The starting design was an 87-residue minibinder directed at the bacterial large ribosomal subunit protein bL21. All structures and binding outcomes described here came from computation, not from experiment.

Target sequence: MTIAVIATGGKQYIVTKDTKVRVEKIDGKKGDTVTFDTVLLIADDAGKACKLGTPKIAGAVVTAKILRQGRAKKVIIGKYKNKTRYRRTQGHKQYFTEVEISNIQEKKG

Starting binder sequence: DPYYFSNEEYGAIIADIIIMILNFLGYAKSYPAKYLPKNYSKKEVLRKLKRYLKILEKELKKETGDDRKIVKILIKVIKNFIKELSQ

Predicted complex (target, then binder):
């Protein structure tokens, strides 16, 4: 399994091939291919040293396919470590693009 | 009521680690981050890496399937950084 960390829309996401990730909205329709060319890290489970960006890995890309556009609550939990019950949620309705990761390429080539 | 980290939350942890390491190594001025004006000492970077490692080891106990594999890779990445910086 190979993982990457991409940056898009001012946020960072860990991704793996064939997984679904909700990212900050990107223009496009279901089936469109998107390319993330800001890749901060690539690592795998083979135990080798990771490839680290300075600040991004030159030539690395992650490709994905848009599955849908949506809007959903984003739950922010970090401030609810009090002794009160977890019955309350905080959320901001945020537009997102759901993508399926097609490939993680260490070097465009 | 278990809480599971999202792909974005894992991404933010790794991005914070990358920024700290690049700042310590002197590359950080080309990276737009709100924490950039401070040069991190080696001690501070190692302390934060060890803290993130403990957080991820706790998260690993809660995760299953592919998410567990992802957390294992992240733990290896952090351990390798700690090893390299401790030399």
């Amino acid at each position: 399994m190979t993982i990457a960390v991409i940056a898009t829309g001012g946020k960072q996401y860990i991704v793996t091939k064939d997984t679904k990730v909700r990212v900050e909205k990107i223009d496009g329709k279901k089936g469109d291919t998107v390319t993330f060319d800001t890749v901060l890290l690539i690592a795998d489970d083979a135990g080798k040293a990771c490839k680290l960006g300075t600040p991004k890995i030159a030539g690395a890309v992650v490709t994905a396919k848009i599955l849908r556009q949506g809007r959903a609550k984003k739950v922010i939990i970090g401030k609810y470590k009090n002794k009160t019950r977890y019955r309350r949620t905080q959320g901001h309705k945020q537009y997102f693009t759901e993508v399926e990761i097609s490939n993680i390429q260490e070097k465009k080539g | 009521d278990p809480y599971y980290f999202s792909n974005e939350e894992y991404g933010a942890i790794i991005a914070d680690i990358i920024i700290m390491i690049l700042n310590f190594l002197g590359y950080a001025k080309s990276y737009p981050a709100k924490y950039l004006p401070k040069n991190y000492s080696k001690k501070e970077v190692l302390r934060k890496l060890k803290r993130y490692l403990k957080i991820l080891e706790k998260e690993l106990k809660k995760e299953t399937g592919d998410d567990r594999k992802i957390v294992k890779i992240l733990i290896k990445v952090i351990k390798n950084f700690i090893k390299e910086l401790s030399q």

The binder lay against the target's strands and adjoining loops through helices 1 and 3. On helix 1, Asn7 hydrogen-bonded to the backbone of target Ile14, Glu8 formed a salt bridge with target Lys11, and Ile14, Ile18 and Leu22 covered a largely nonpolar stretch running from target Val5 to Pro55. On helix 3, Ile70, Ile73 and Leu74 gathered around target Ile3, while Val77 and Phe81 reached target Cys50 and Leu52, respectively. Mutations below always refer to binder residues.

## Round 1

Computed against the starting design, Leu74 to Tyr with Phe81 to Ala was strongly negative for binding. Leu74 had rested on target Ile3 and Ile14, and Phe81 on target Leu52. The variant could not be placed reliably, so its contacts were unknown. A bulky, polar-tipped tyrosine may have crowded the first site, while alanine offered little surface to the second.

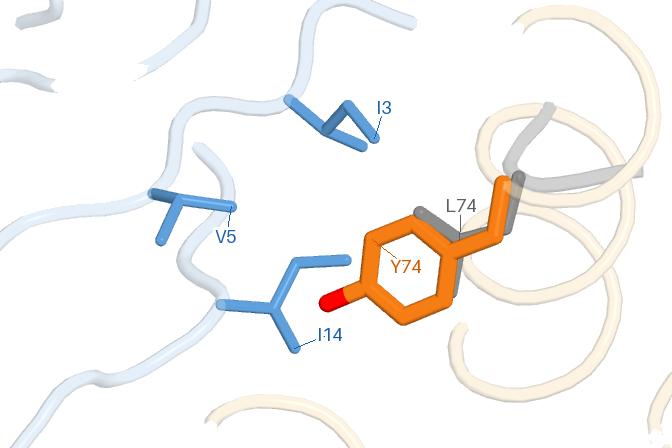
Leu74 to Tyr near target Ile3, Val5 and Ile14, with the variant laid onto the earlier pose (old side chain gray, new one orange, target residues blue). Here and below, any dashes link polar atoms that lie close in one sampled model; the description keeps to bonds found in a majority of the models.

## Round 2

Following Leu22 to Asn and Val77 to Tyr, the complex showed impaired binding in the model. Leu22 had packed against target Thr54 and Pro55, whereas the polar asparagine only grazed Gly53 and Thr54. Tyr77 kept valine's contact with target Cys50 and added Leu41, but the binder shifted, losing the main-chain hydrogen bond between Asn7 and target Ile14. Weaker packing along helix 1 probably outweighed the ring's extra reach.

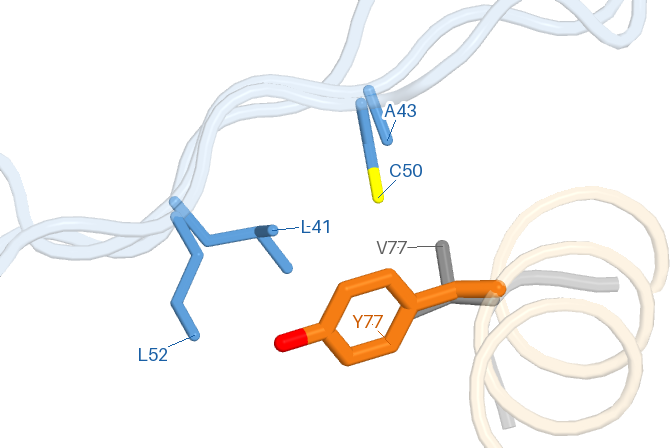
Val77 to Tyr beside target Leu41, Ala43, Cys50 and Leu52.

## Round 3

Predicted affinity stayed about the same with Ala15 to Ser, Tyr31 to Ile and Asp66 to Leu. Ser15 met target Gln12 more lightly than alanine had, and Ile31 gave up tyrosine's contact with target Pro55. Leu66 kept target Met1 and added Thr16, while a shift in pose separated Ile70 from target Ile14. These gains and losses may have cancelled, and the starting design was retained.

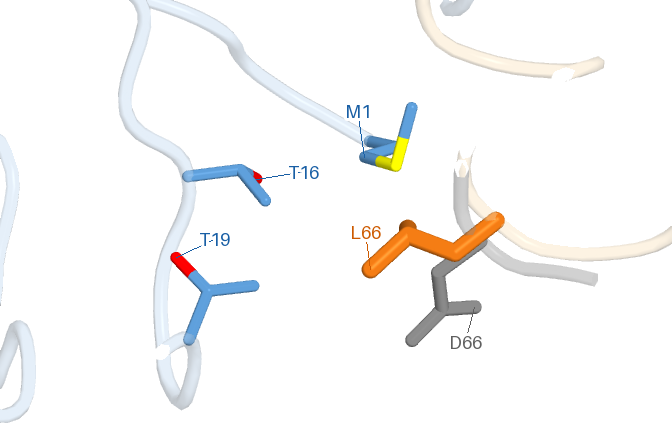
Asp66 to Leu with target Met1, Thr16 and Thr19.

## Round 4

The combination of Tyr27 to Gln, Pro37 to Lys and Asp66 to Lys was predicted to be favorable for binding. Asp66 had touched only target Met1. Lys66 also packed on target Thr19 and hydrogen-bonded to the backbone of Lys17, as suits a long chain ending in a hydrogen-bond donor. Gln27 merely brushed target Thr54, and position 37 remained out of contact. Lys66 was thus the likeliest contributor, though it was not tested alone. All three mutations were carried forward.

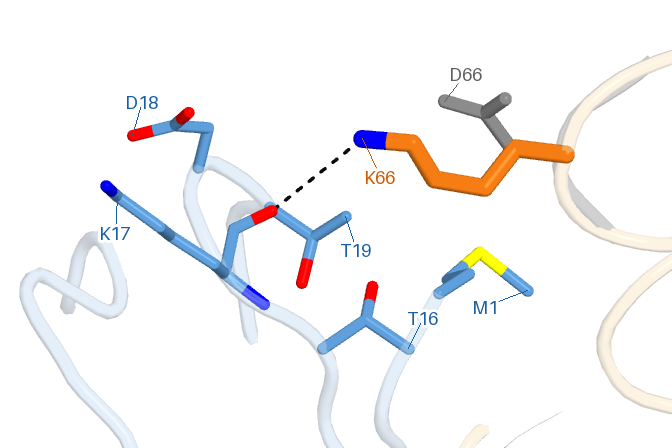
Asp66 to Lys beside target Met1, Lys17 and Thr19.

## Round 5

Gln27 to Leu with Arg51 to Ser had essentially no effect on predicted binding. Leucine skimmed target Thr54 just as glutamine had, and position 51, on helix 2, engaged the target with neither side chain. Both sites appeared too peripheral for these changes to matter, and the round 4 design remained the best design so far.

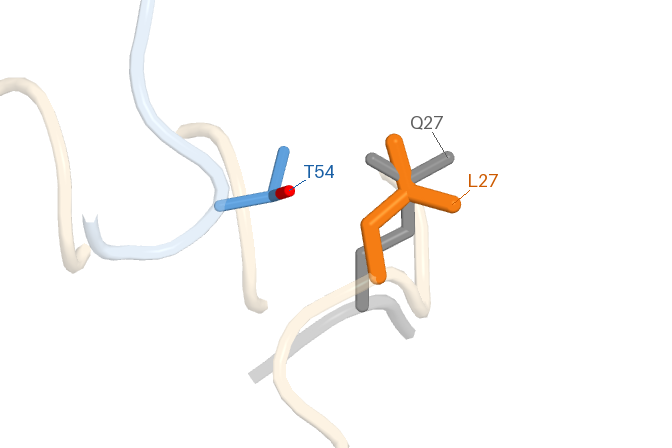
Gln27 to Leu near target Thr54.

## Round 6

Relative to the best design so far, Glu8 to Trp with Glu9 to Asp was computed to be negative for binding. Glu8 had packed on target Lys11 and Tyr13 and paired with the lysine's charge, but tryptophan held no lasting contact. Asp9 came into marginal contact with target Arg85, which Glu9 had not. The binder moved, and Asn7 lost its hydrogen bonds to target Ile14, suggesting that the salt bridge had helped position this end of helix 1.

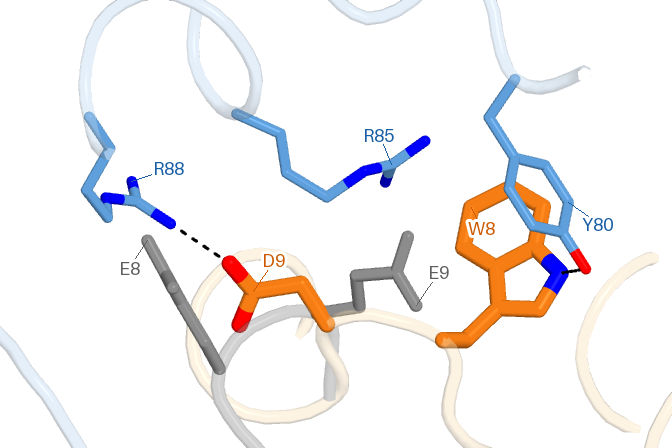
Glu8 to Trp and Glu9 to Asp with target Tyr80, Arg85 and Arg88, the old binder laid onto the new pose.

## Round 7

After Tyr3 to Arg and Ile73 to Tyr, the modelled complex showed severely impaired binding. Tyr3 had made no stable contact, but Ile73 had nestled among target Met1, Ile3, Ala43, Asp44 and Asp45. No dependable pose emerged for the variant. An aromatic ring may have been too large for a site that closely surrounded isoleucine.

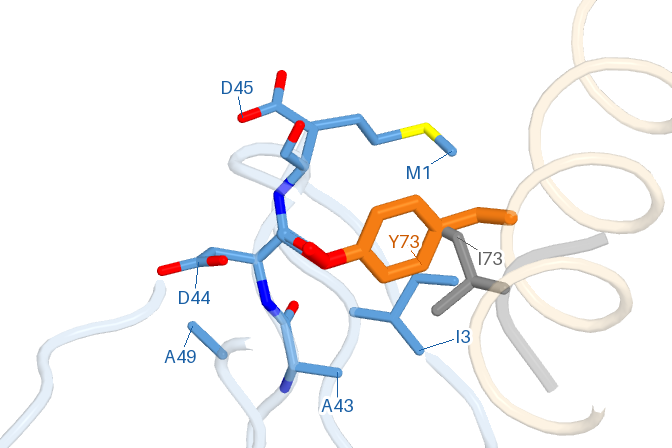
Ile73 to Tyr among target Met1, Ile3, Ala43, Asp44 and Asp45.

## Round 8

Predicted affinity went down for the variant carrying Tyr3 to Gln and Phe81 to Val. Position 3 stayed clear of the target, and Val81 only grazed target Leu52, as Phe81 did in the best design so far. The contacts did not account for the decline.

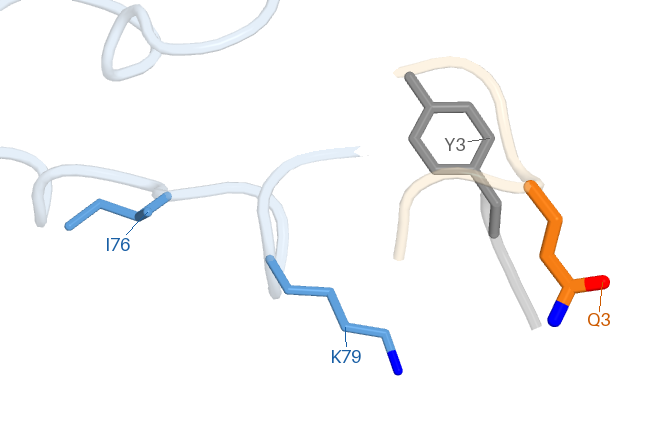
Tyr3 to Gln with target Ile76 and Lys79.

## Round 9

Ile14 to Met with Ser30 to Asp was strongly favorable for binding in the prediction. Binder Ile14 had packed on target Val5 and Leu41. Met14 kept Val5 and reached target Ile14, while binder Ile18 took over Leu41. Asp30 lost serine's contact with target Pro55, and Asn7 and Ile70 stopped packing on target Ile14. The flexible, unbranched methionine plausibly fitted this nonpolar strand surface better, although its effect was not separated from that of Asp30. Both mutations were kept.

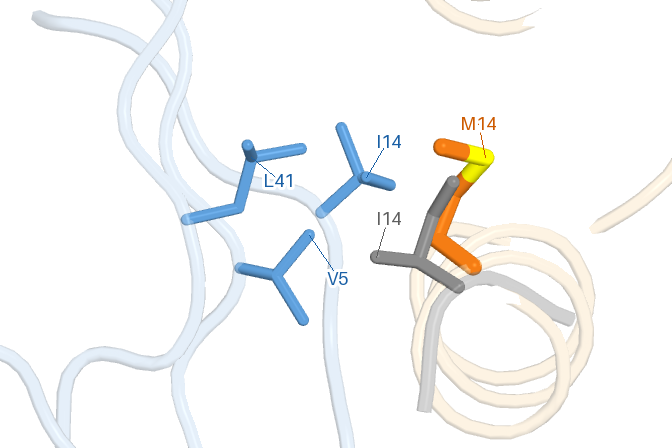
Ile14 to Met against target Val5, Ile14 and Leu41.

## Round 10

Asp1 to Gly with Gly26 to Lys improved predicted binding. Neither loop position held a contact before or after, so any effect was presumably indirect. Elsewhere, Val77 and Phe81 settled on target Cys50. Asn7 regained packing on target Ile14 but lost its main-chain hydrogen bond there and its contact with target Val21, and Tyr10 left target Ile14. These mixed changes gave no clear explanation. The variant became the best design so far.

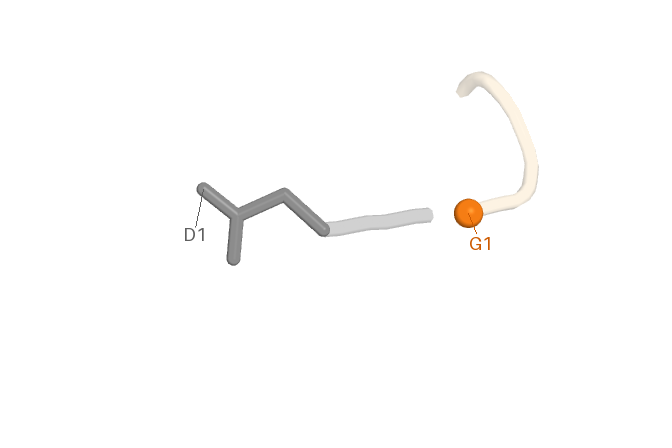
Asp1 to Gly, with the old binder laid onto the new pose and no target residue near enough to draw.

## Round 11

Computed against the round 10 design, Ala12 to Leu, Asp30 to Glu and Ile70 to Ala were together negative for binding. Ile70 had packed on target Ile14 and Thr16, whereas alanine scarcely reached Ile3 and Ile14. Position 12 still only brushed target Gln12, and Glu30 lost aspartate's faint contact with target Thr54 and Pro55. Lys66 and Lys76 made new hydrogen bonds to the target backbone, but Met14 left target Ile14. Thinner nonpolar cover over that residue was a plausible cause.

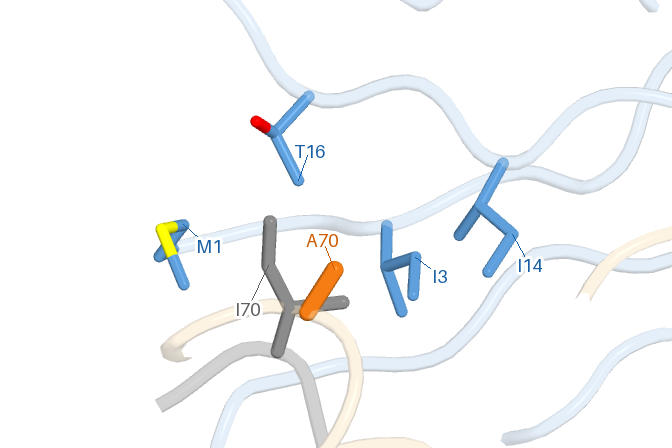
Ile70 to Ala near target Ile3, Ile14 and Thr16.

## Round 12

Following Lys29 to Tyr and Asn80 to Ser, the complex showed greatly impaired predicted binding. Tyr29 packed on target Thr54, which lysine had only skimmed, and Ser80 lost asparagine's slight contact with target Lys48. Along helix 1, Met14, Ile18 and Leu22 parted from target Ile14, Leu41 and Gly53, respectively. A better contact at the edge may have come at the expense of central packing.

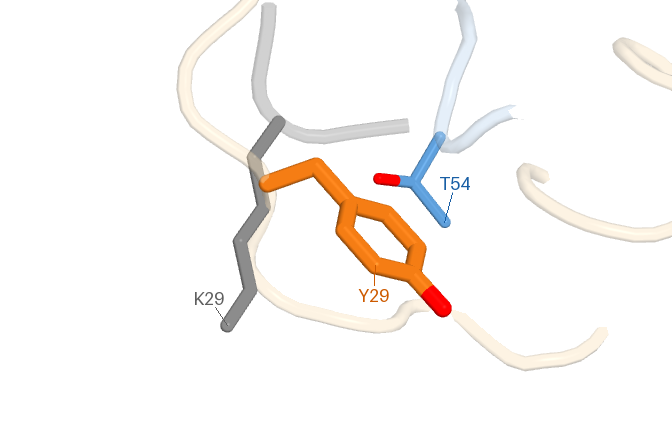
Lys29 to Tyr beside target Thr54.

## Round 13

Predicted affinity fell with Lys29 to Glu and Lys66 to Tyr. Lys66 had packed on target Met1, Thr16 and Thr19 and hydrogen-bonded to the Lys17 backbone. The stiffer tyrosine did none of this and only grazed target Ile14, while Ile73 lost target Met1 and Ala43. Glu29 gained a main-chain hydrogen bond with target Thr54, and Lys76 and Asn80 also found backbone partners, but these apparently did not offset the losses on helix 3.

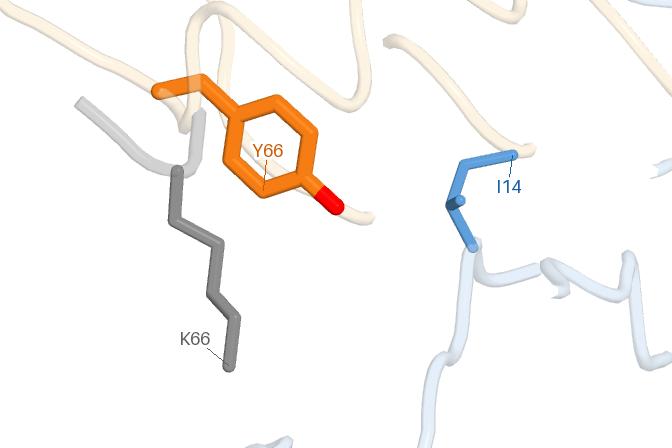
Lys66 to Tyr near target Ile14, with the old binder laid onto the new pose.

## Round 14

The pairing of Gln27 to Asn and Ile73 to Tyr was predicted to be highly unfavorable for binding. Gln27 had been marginal to the interface, whereas Ile73 sat between target Met1, Ile3 and the segment from Ala43 to Asp45. As in round 7, the binder's placement was uncertain. The same result with a different accompanying mutation pointed to Tyr73 as the probable cause.

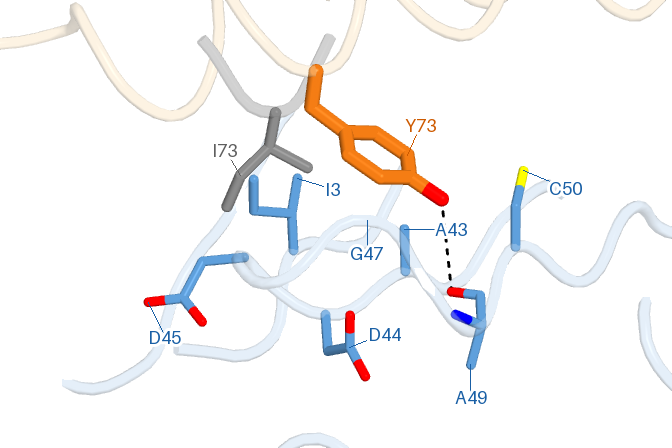
Ile73 to Tyr among target Ile3, Ala43, Asp44 and Asp45.

## Round 15

Asn7 to Arg with Ile73 to Leu weakened modelled binding. Arg7 still bonded to the backbone of target Ile14 and restored the main-chain hydrogen bond, but lost asparagine's packing on target Tyr13. Leu73 kept target Ile3, Asp44 and Asp45 while losing Met1 and Ala43, and Val77 slipped off target Cys50. Since leucine matches isoleucine in size, the site may be sensitive to branching as well as bulk, though Arg7 could have shared responsibility.

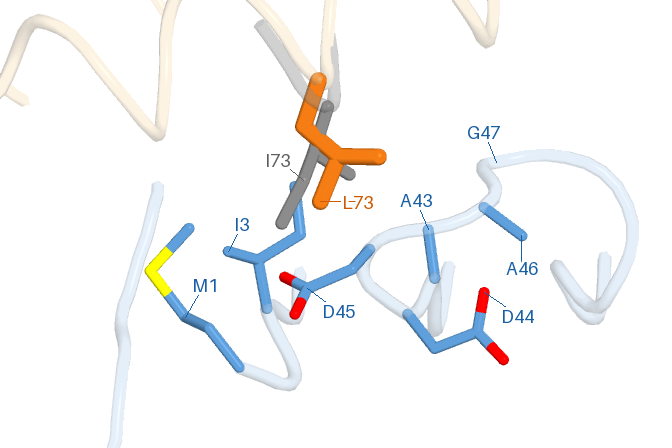
Ile73 to Leu among target Met1, Ile3, Ala43, Asp44 and Asp45.

## Round 16

Compared with the best design so far, Glu8 to Leu with Asp30 to Ile was negative for computed binding. Leu8 preserved the packing on target Lys11 and Tyr13 but could not form the salt bridge, and Ile30 lost aspartate's light contact with target Thr54 and Pro55. Together with round 6, this suggested that the charge at position 8 mattered beyond its packing.

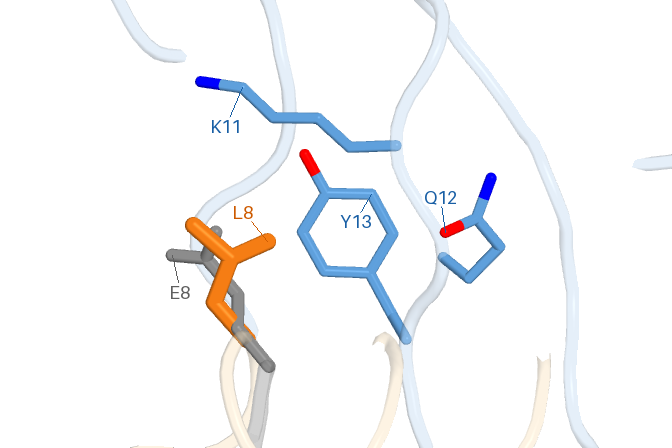
Glu8 to Leu beside target Lys11, Gln12 and Tyr13.

## The final design

The round 10 design was the best overall, with a confidently modelled interface and far better predicted binding than the start. It carried Tyr27 to Gln, Pro37 to Lys and Asp66 to Lys from round 4, Ile14 to Met and Ser30 to Asp from round 9, and Asp1 to Gly and Gly26 to Lys from round 10.

Final binder sequence: GPYYFSNEEYGAIMADIIIMILNFLKQAKDYPAKYLKKNYSKKEVLRKLKRYLKILEKELKKETGKDRKIVKILIKVIKNFIKELSQ

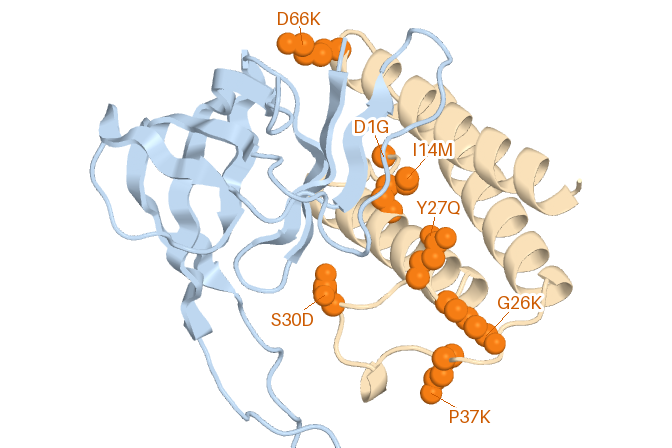
The final complex, with the target pale blue, the binder pale orange and side chains that differ from the start shown as orange spheres.

## What the target wants

Every round changed several residues, so preferences at single positions remain inferences. The predictions favored a well-fitted nonpolar center. On helix 1, this meant a flexible methionine at position 14 over target Val5 and Ile14, with Ile18 and Leu22 continuing across target Leu40, Leu41 and the loop from Leu52 to Pro55. On helix 3, it meant isoleucine at position 73 between target Met1, Ile3 and Ala43, supported by Ile70 and Leu74 on target Ile14 and by Val77 and Phe81 on target Cys50.

Around that center, the predictions favored specific polar partners: Asn7 for the backbone of target Ile14, an acidic residue at position 8 for target Lys11, and a long hydrogen-bond donor such as lysine at position 66 for the backbone of target Lys17. They disfavored tyrosine at position 73 most clearly. Variants with tyrosine at 66, 74 or 77, smaller side chains at 70 or 81, a polar residue at 22 or no charge at 8 also fared worse, as did those that gained contacts at the rim while loosening the nonpolar center.